# Designing a nanobody against a DUF4911 protein

Our target is a DUF4911 domain-containing protein from Desulfonatronum.

Target sequence: MSESNTGRGPRWSSRIYLRVDPGDIAVMKFFLEACDNLAFLSTISPHTAVARLVFAPDQEIEVRRFLHAVALETPWTEVWSCRGNEP

Starting nanobody, with residues numbered sequentially along the chain: QVQLVESGGGLVRTGGSLRLSCAASGSISDFPNMKWYRQAPGLQREWIATISRRGRVLYASSVEGRFTGSRENEETVYLYLNNLEPEDTAVYYCEVTDVLGRGSYWGQGTQVTVSS

The predicted pose of the binder on its target:
């Protein structure tokens, strides 16, 4: 049962950058708040409609599940993403 | 805690129409979608439509053009079944699942039977 000889956790958080209409960002935040601190969503630029999700690398499956779950309500397009373990 | 109740099923002839409804008790504000499924005897449950809180709808290709989903309010959605065919005979269910998948709530289902 013991496990965890793989060294330290990730040094960097994972990031997903999204294009989302500025009016939908608050709605996405509303649903994200129900997810027990799954990720942190912030606006990169209010003028360019780009938002960023920041999360622990081991949460990526859940974050992608969240994005799929809200896509009809808050349409988004992934612009870019970066895995946390590897800058 | 959430309970869902479907209604509006019944017996209808080929070419007929029905309106199904799904009403939630309790708060579903944390659930971005309400979904409709159906299950014919001996088959797997089939997704039909997803309705967002603002009333946007995504349809399975098997029913697009014949079925229309709508949302009356936060707790209630409808599914309008038009131009029904015998192949639409099934128990129709609604479902909500939180975005983390920690639980889903299903209704008891409502029977739709389409006769020739």
């Amino acid at each position: 049962m013991s496990e965890s000889n793989t060294g330290r956790g990730p040094r960097w958080s994972s990031r997903i950058y999204l294009r989302v209409d500025p009016g939908d960002i608050a709605v996405m935040k509303f649903f994200l708040e129900a997810c027990d601190n799954l990720a942190f969503l912030s606006t990169i630029s209010p003028h360019t409609a780009v938002a960023r999700l920041v999360f622990a690398p081991d949460q990526e499956i859940e974050v992608r599940r969240f994005l799929h779950a809200v896509a009809l309500e808050t349409p988004w397009t992934e612009v870019w993403s970066c895995r946390g373990n590897e800058p | 805690q959430v309970q869902l109740v479907e209604s509006g099923g019944g017996l209808v002839r080929t070419g007929g129409s029905l309106r199904l409804s799904c009403a939630a008790s309790g708060s579903i504000s944390d659930f971005p979608n309400m979904k409709w499924y159906r299950q014919a005897p001996g088959l797997q449950r089939e997704w039909i439509a997803t309705i967002s809180r603002r009333g946007r709808v995504l349809y399975a290709s098997s029913v697009e053009g014949r079925f229309t989903g709508s949302r009356e309010n936060e707790e209630t959605v409808y599914l309008y079944l038009n131009n029904l065919e015998p192949e639409d005979t099934a128990v129709y269910y609604c479902e909500v699942t939180d975005v983390l998948g920690r639980g889903s709530y299903w209704g008891q289902g409502t029977q739709v039977t389409v006769s020739s």

Nothing here is measured: every structure and binding effect is a computational prediction.

## R53I

We begin in the binder's CDR2, where Arg53 rests against the target's Phe31 and hydrogen-bonds through its backbone to Glu73. Here R53I lowers predicted binding. No reliable pose emerges, but perhaps a short, branched side chain fits the aromatic surface poorly. We keep the starting design as our parent, the best so far.

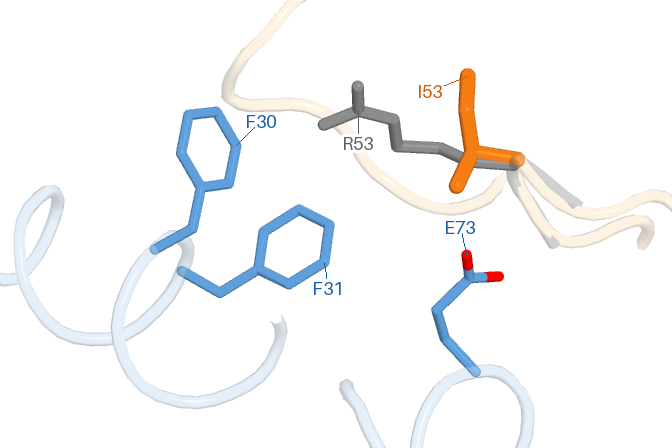
R53I overlaid on the parent's pose near Phe30, Phe31 and Glu73, with the old side chain gray, the new one orange and target residues blue. Dashes in these pictures mark polar contacts in a single prediction; the discussion ignores those that don't recur across predictions.

## R53E

Now the same arginine, on the target's Phe31, becomes glutamate. Following R53E, the binder is predicted to bind more weakly. The pose is again uncertain, though a negative charge near the target's Glu73 could be unwelcome.

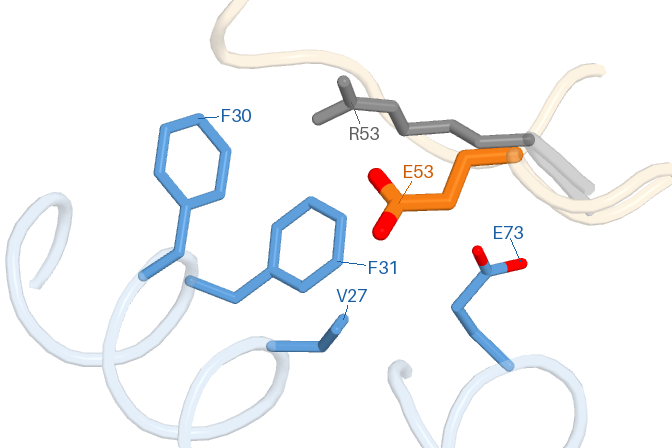
R53E overlaid on the parent's pose, with target Val27, Phe30, Phe31 and Glu73.

## L58R and V99I

Binder Leu58, in CDR2, touches the target's Leu72, while Val99, in CDR3, touches Cys35 and Phe66. Swap in L58R and V99I and we get a much stronger predicted binder.

Arg58 still lies against Leu72. Ile99 additionally reaches the target's Phe31, and its neighbor Leu100 picks up Phe66. Fuller packing of this hydrophobic patch is a plausible reason, although this design cannot separate the substitutions. We carry both forward in a new parent.

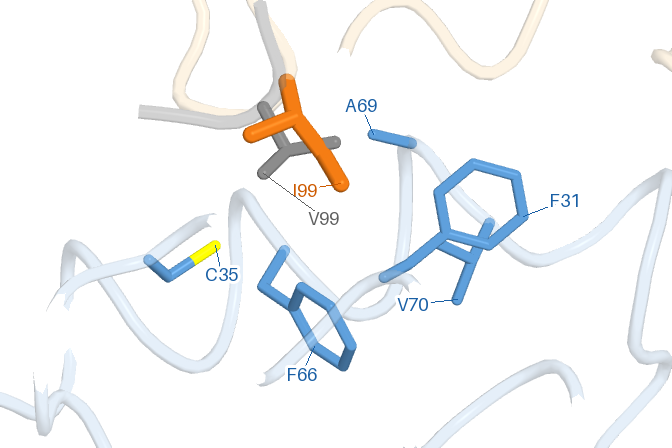
V99I with target Phe31, Cys35, Phe66, Ala69 and Val70.

## R54N

Arg54 in CDR2 forms salt bridges with the target's Asp24 and Glu73, and also packs and hydrogen-bonds with Glu73. With R54N, the design likely ranks far below the parent as a binder. We get no dependable pose. Asparagine is short and neutral, so it presumably cannot bridge those acids.

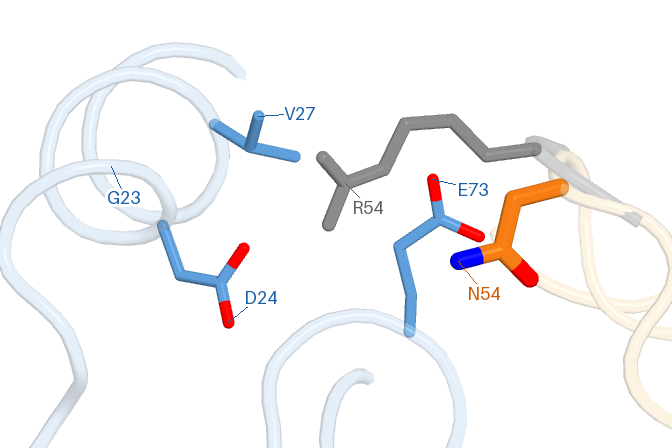
R54N with target Gly23, Asp24, Val27 and Glu73.

## R53P

We return to binder Arg53, with its Phe31 contact and backbone bond to Glu73. Here R53P reduces predicted binding. Proline touches the target's Glu73, but both earlier interactions disappear. It has little reach and no backbone NH to donate, which may explain the loss.

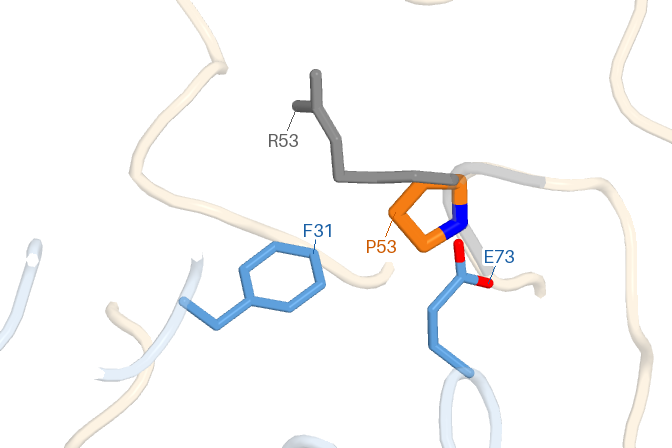
R53P with target Phe31 and Glu73.

## I51G

Ile51 in CDR2 only grazes the target's Leu72. Following I51G, modelled binding is much weaker. Glycine grazes Leu72 too, so the contacts don't explain this. Isoleucine may support the loop from within the nanobody.

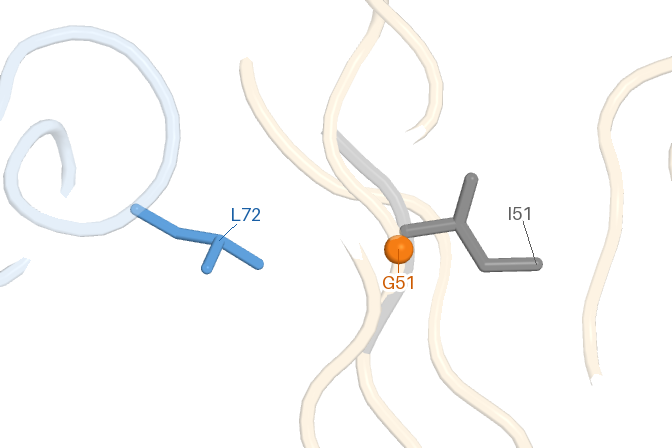
I51G with target Leu72.

## R56N

In the parent, CDR2's Arg56 pairs with the target's Asp24, packs against Leu72 and hydrogen-bonds to the Glu73 backbone. Swap in R56N and we expect a weaker binder. Asparagine stays against Leu72 and bonds to that residue's backbone instead, but the salt bridge is gone. That missing charge pair is the likely cost.

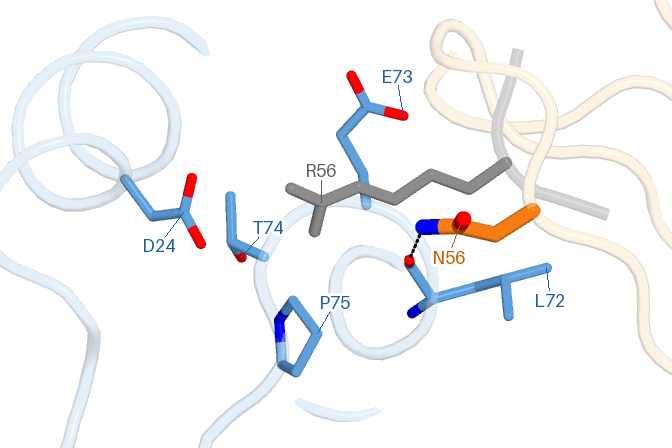
R56N with target Asp24, Leu72, Glu73, Thr74 and Pro75.

## D30R

Over in CDR1, Asp30 sits against the target's Ala34. With D30R, the design likely ranks above the parent as a binder.

Arginine keeps that contact and adds a hydrogen bond to the Ala34 backbone. Elsewhere, binder Arg54 gains packing against the target's Val27. A long hydrogen-bond donor probably suits this helix end, where backbone carbonyls tend to be exposed. This design becomes the parent.

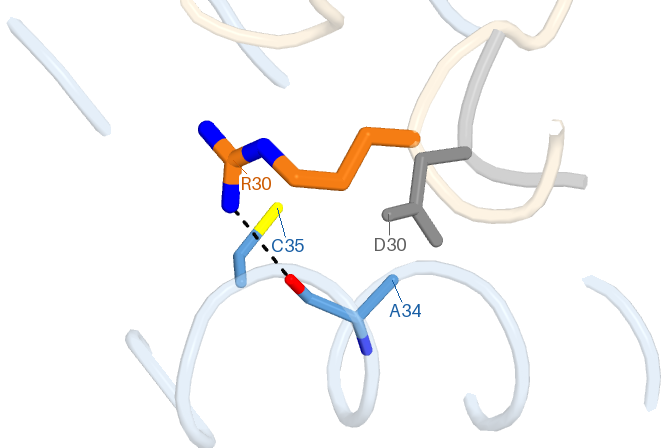
D30R with target Ala34 and Cys35.

## N33R

Asn33, also in CDR1, hydrogen-bonds to the backbone of the target's Ala69. Here N33R sharply lowers predicted binding. The model finds no convincing pose. A compact polar residue may fit against this helix where arginine has no room.

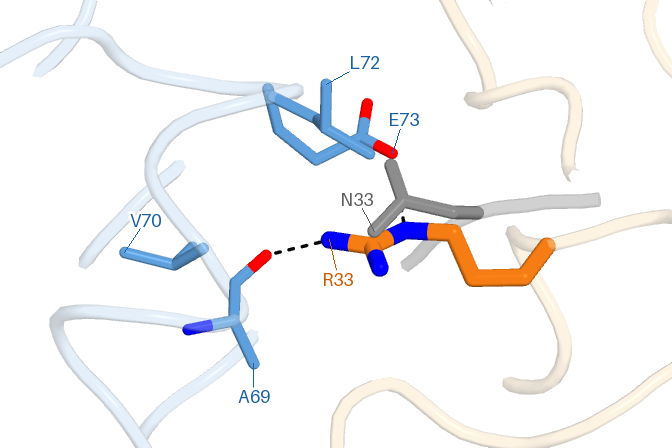
N33R with target Ala69, Val70, Leu72 and Glu73.

## P32L

Next door, binder Pro32 nestles against the target's Phe31 and Ala69. Following P32L, the binder is expected to bind much more weakly. Leucine keeps Phe31 and trades Ala69 for Val70 and Glu73. So it still finds partners, and the penalty may come from extra bulk or from losing proline's hold on the loop's shape.

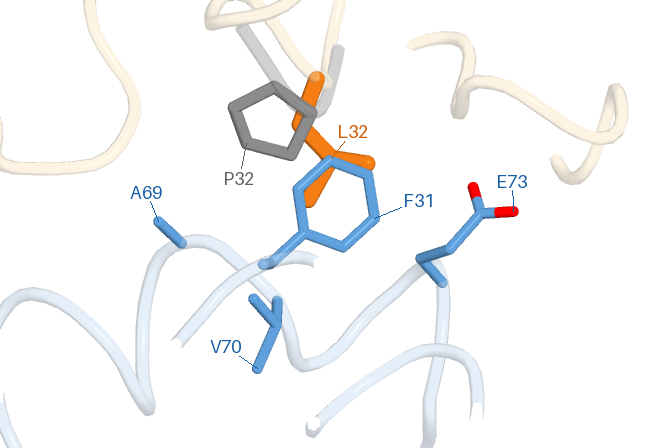
P32L with target Phe31, Ala69, Val70 and Glu73.

## S29T and R58L

Ser29 in CDR1 just brushes the target's Ala34, and Arg58 now only skims Leu72. Swap in S29T and R58L and predicted binding ends up about level with the parent's, so we keep the parent.

Thr29 remains marginal, while Leu58 packs against Leu72. Restoring the original leucine at no apparent cost hints that V99I drove the earlier gain, though S29T prevents a clean comparison.

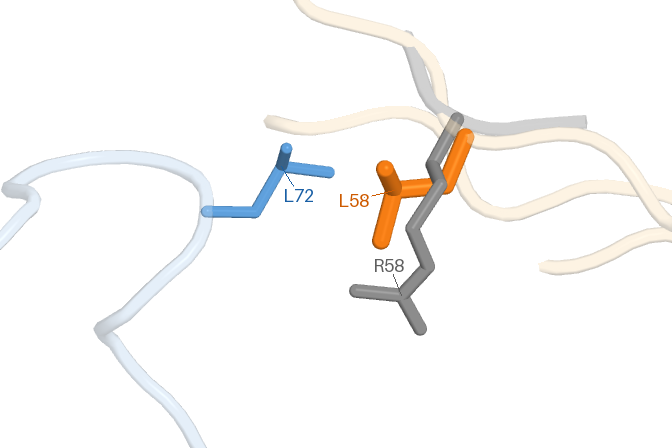
R58L with target Leu72.

## I99M

Binder Ile99 now contacts the target's Phe31, Cys35, Phe66 and Val70. With I99M, the design likely ranks below the parent as a binder. Methionine exchanges Val70 for Ala69, and binder Leu100 loses Phe66. The patch seems to prefer isoleucine's branched shape to a longer, more flexible chain.

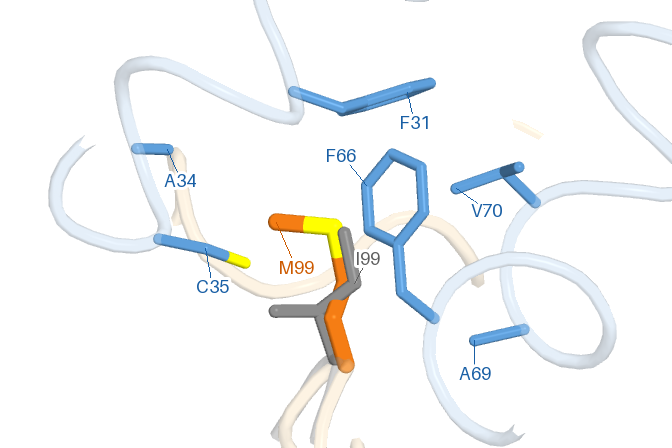
I99M with target Phe31, Ala34, Cys35, Phe66, Ala69 and Val70.

## N33W and I99Q

Now we change both Asn33, bonded to the target's Ala69 backbone, and Ile99, in that hydrophobic patch. Here N33W and I99Q greatly lower predicted binding. No trustworthy pose results. Tryptophan could crowd the helix, and glutamine would bring a polar group into greasy surroundings, but we cannot apportion the loss.

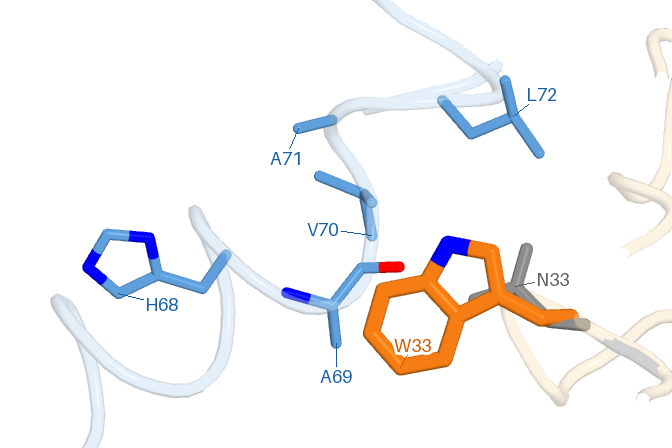
N33W overlaid on the parent's pose, with target His68, Ala69, Val70, Ala71 and Leu72.

## R53F

In this parent, Arg53 lies against both Phe30 and Phe31 of the target, with its backbone bonded to Glu73. Following R53F, the binder is predicted to bind more strongly.

Phenylalanine keeps the same partners, so the gain probably lies in the quality of packing. Think back to isoleucine, glutamate and proline: none offers the reach and flat face that arginine and phenylalanine can present to aromatic rings. Phenylalanine also sheds less bound water on burial. We adopt this as the parent.

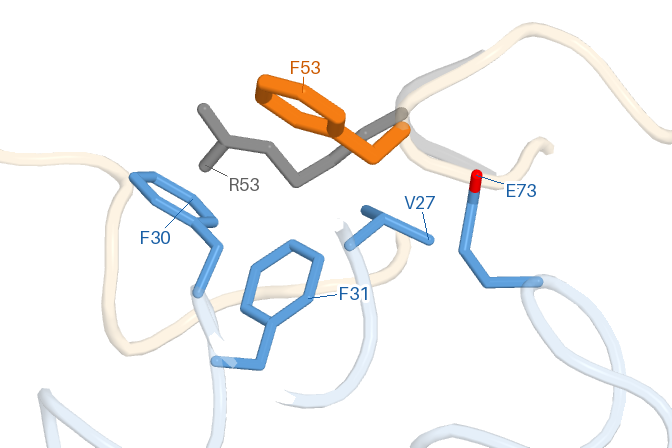
R53F with target Val27, Phe30, Phe31 and Glu73.

## I28R and R54K

Ile28 in CDR1 has no lasting target contact, whereas Arg54 bridges the target's Asp24 and Glu73 and packs against Val27. Swap in I28R and R54K and we get a much weaker predicted binder.

Arg28 finds no steady partner. Lys54 keeps the Asp24 salt bridge, but loses the one to Glu73, the bond to Glu73's backbone and the Val27 contact. Elsewhere, binder Arg30 gains Phe30 but loses its Ala34 hydrogen bond, Arg56 loses Asp24, and Leu100 loses Glu62. Lysine may be unable to replace arginine's forked head, although I28R could also contribute.

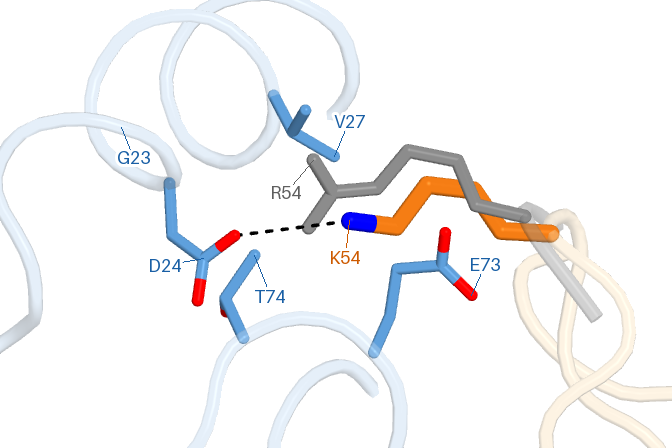
R54K with target Gly23, Asp24, Val27, Glu73 and Thr74.

## L100R

Leu100 in CDR3 packs against the target's Cys35, Glu62 and Phe66. With L100R, the design likely ranks below the parent as a binder.

Arginine stays on Cys35, bonds to its backbone and forms a salt bridge with Glu62. But the Phe66 contact goes, binder Arg102 loses its own bridge to Glu62, and Arg30 loses packing against Ala34. We seem to have sacrificed hydrophobic contact merely to move a salt bridge.

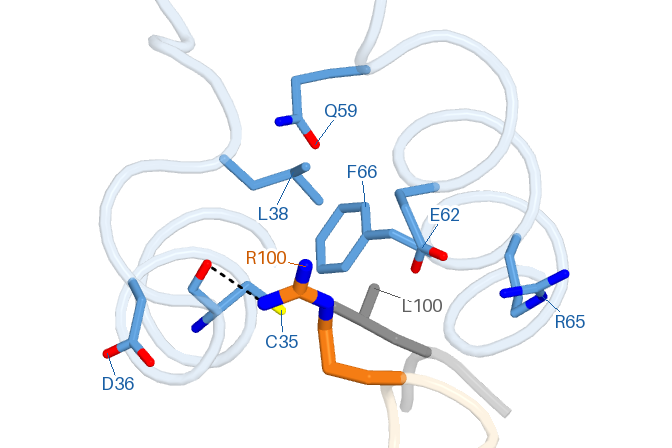
L100R with target Cys35, Asp36, Leu38, Glu62, Arg65 and Phe66.

## S52T and R54I

Ser52 in CDR2 touches the target's Leu72 and Glu73 and hydrogen-bonds to the latter, while Arg54 spans Asp24 and Glu73. Here S52T and R54I markedly lower predicted binding.

Threonine preserves serine's contacts. Ile54 still packs against Glu73 and bonds to it through its own backbone, but the salt bridges vanish, and binder Arg56 slips off Leu72. Losing arginine is the likelier cause, in line with R54N, though this pair doesn't isolate it.

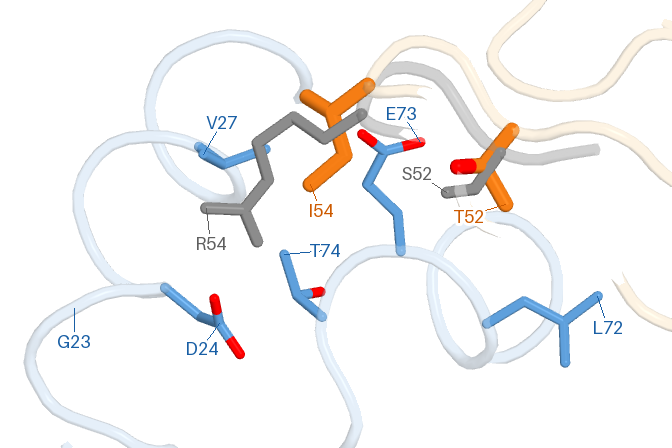
R54I and S52T with target Gly23, Asp24, Val27, Leu72, Glu73 and Thr74.

## V57A

Val57 in CDR2 makes only glancing contact with the target's Leu72. Following V57A, the binder is predicted to bind about as strongly as before. Alanine is equally peripheral, suggesting that this side chain contributes little. The parent stays.

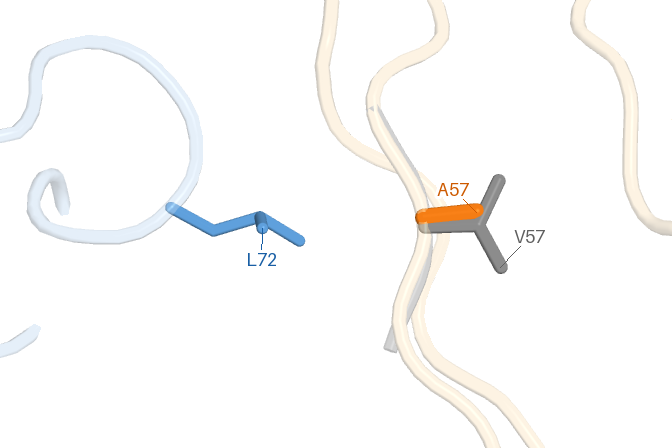
V57A with target Leu72.

## The design with D30R, R53F, L58R and V99I

Our best design carries these four substitutions. It has a confidently modelled interface and is predicted to bind far better than the starting nanobody.

Final sequence: QVQLVESGGGLVRTGGSLRLSCAASGSISRFPNMKWYRQAPGLQREWIATISFRGRVRYASSVEGRFTGSRENEETVYLYLNNLEPEDTAVYYCEVTDILGRGSYWGQGTQVTVSS

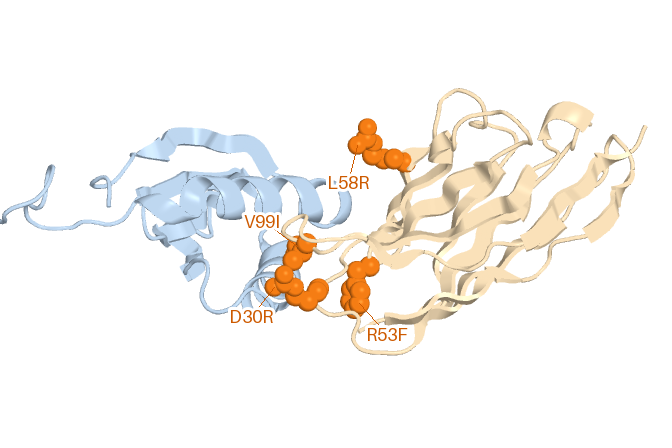
The whole final complex, with the target pale blue, the binder pale orange and side chains that differ from the start as orange spheres.

So what does this target want? The predictions favor well-shaped hydrophobic side chains on its nonpolar face: phenylalanine at binder position 53 against Phe30 and Phe31, isoleucine at 99 among Phe31, Cys35, Phe66 and Val70, and leucine at 100 against Cys35 and Phe66. They favor keeping the compact Pro32 and Asn33 beside the target's Ala69.

Around that core, they favor arginine at binder position 54 for the target's Asp24 and Glu73, at 56 for Asp24, and at 30 for the Ala34 backbone. Binder Arg102 also pairs with Glu62 and Ser52 bonds to Glu73, though neither is tested alone. Positions 29, 57 and 58 appear more forgiving.

Finally, the predictions argue against replacing Arg54, enlarging 32 or 33, putting glycine at 51, using short or acidic side chains at 53, and trading hydrophobic packing in CDR3 for polar contacts.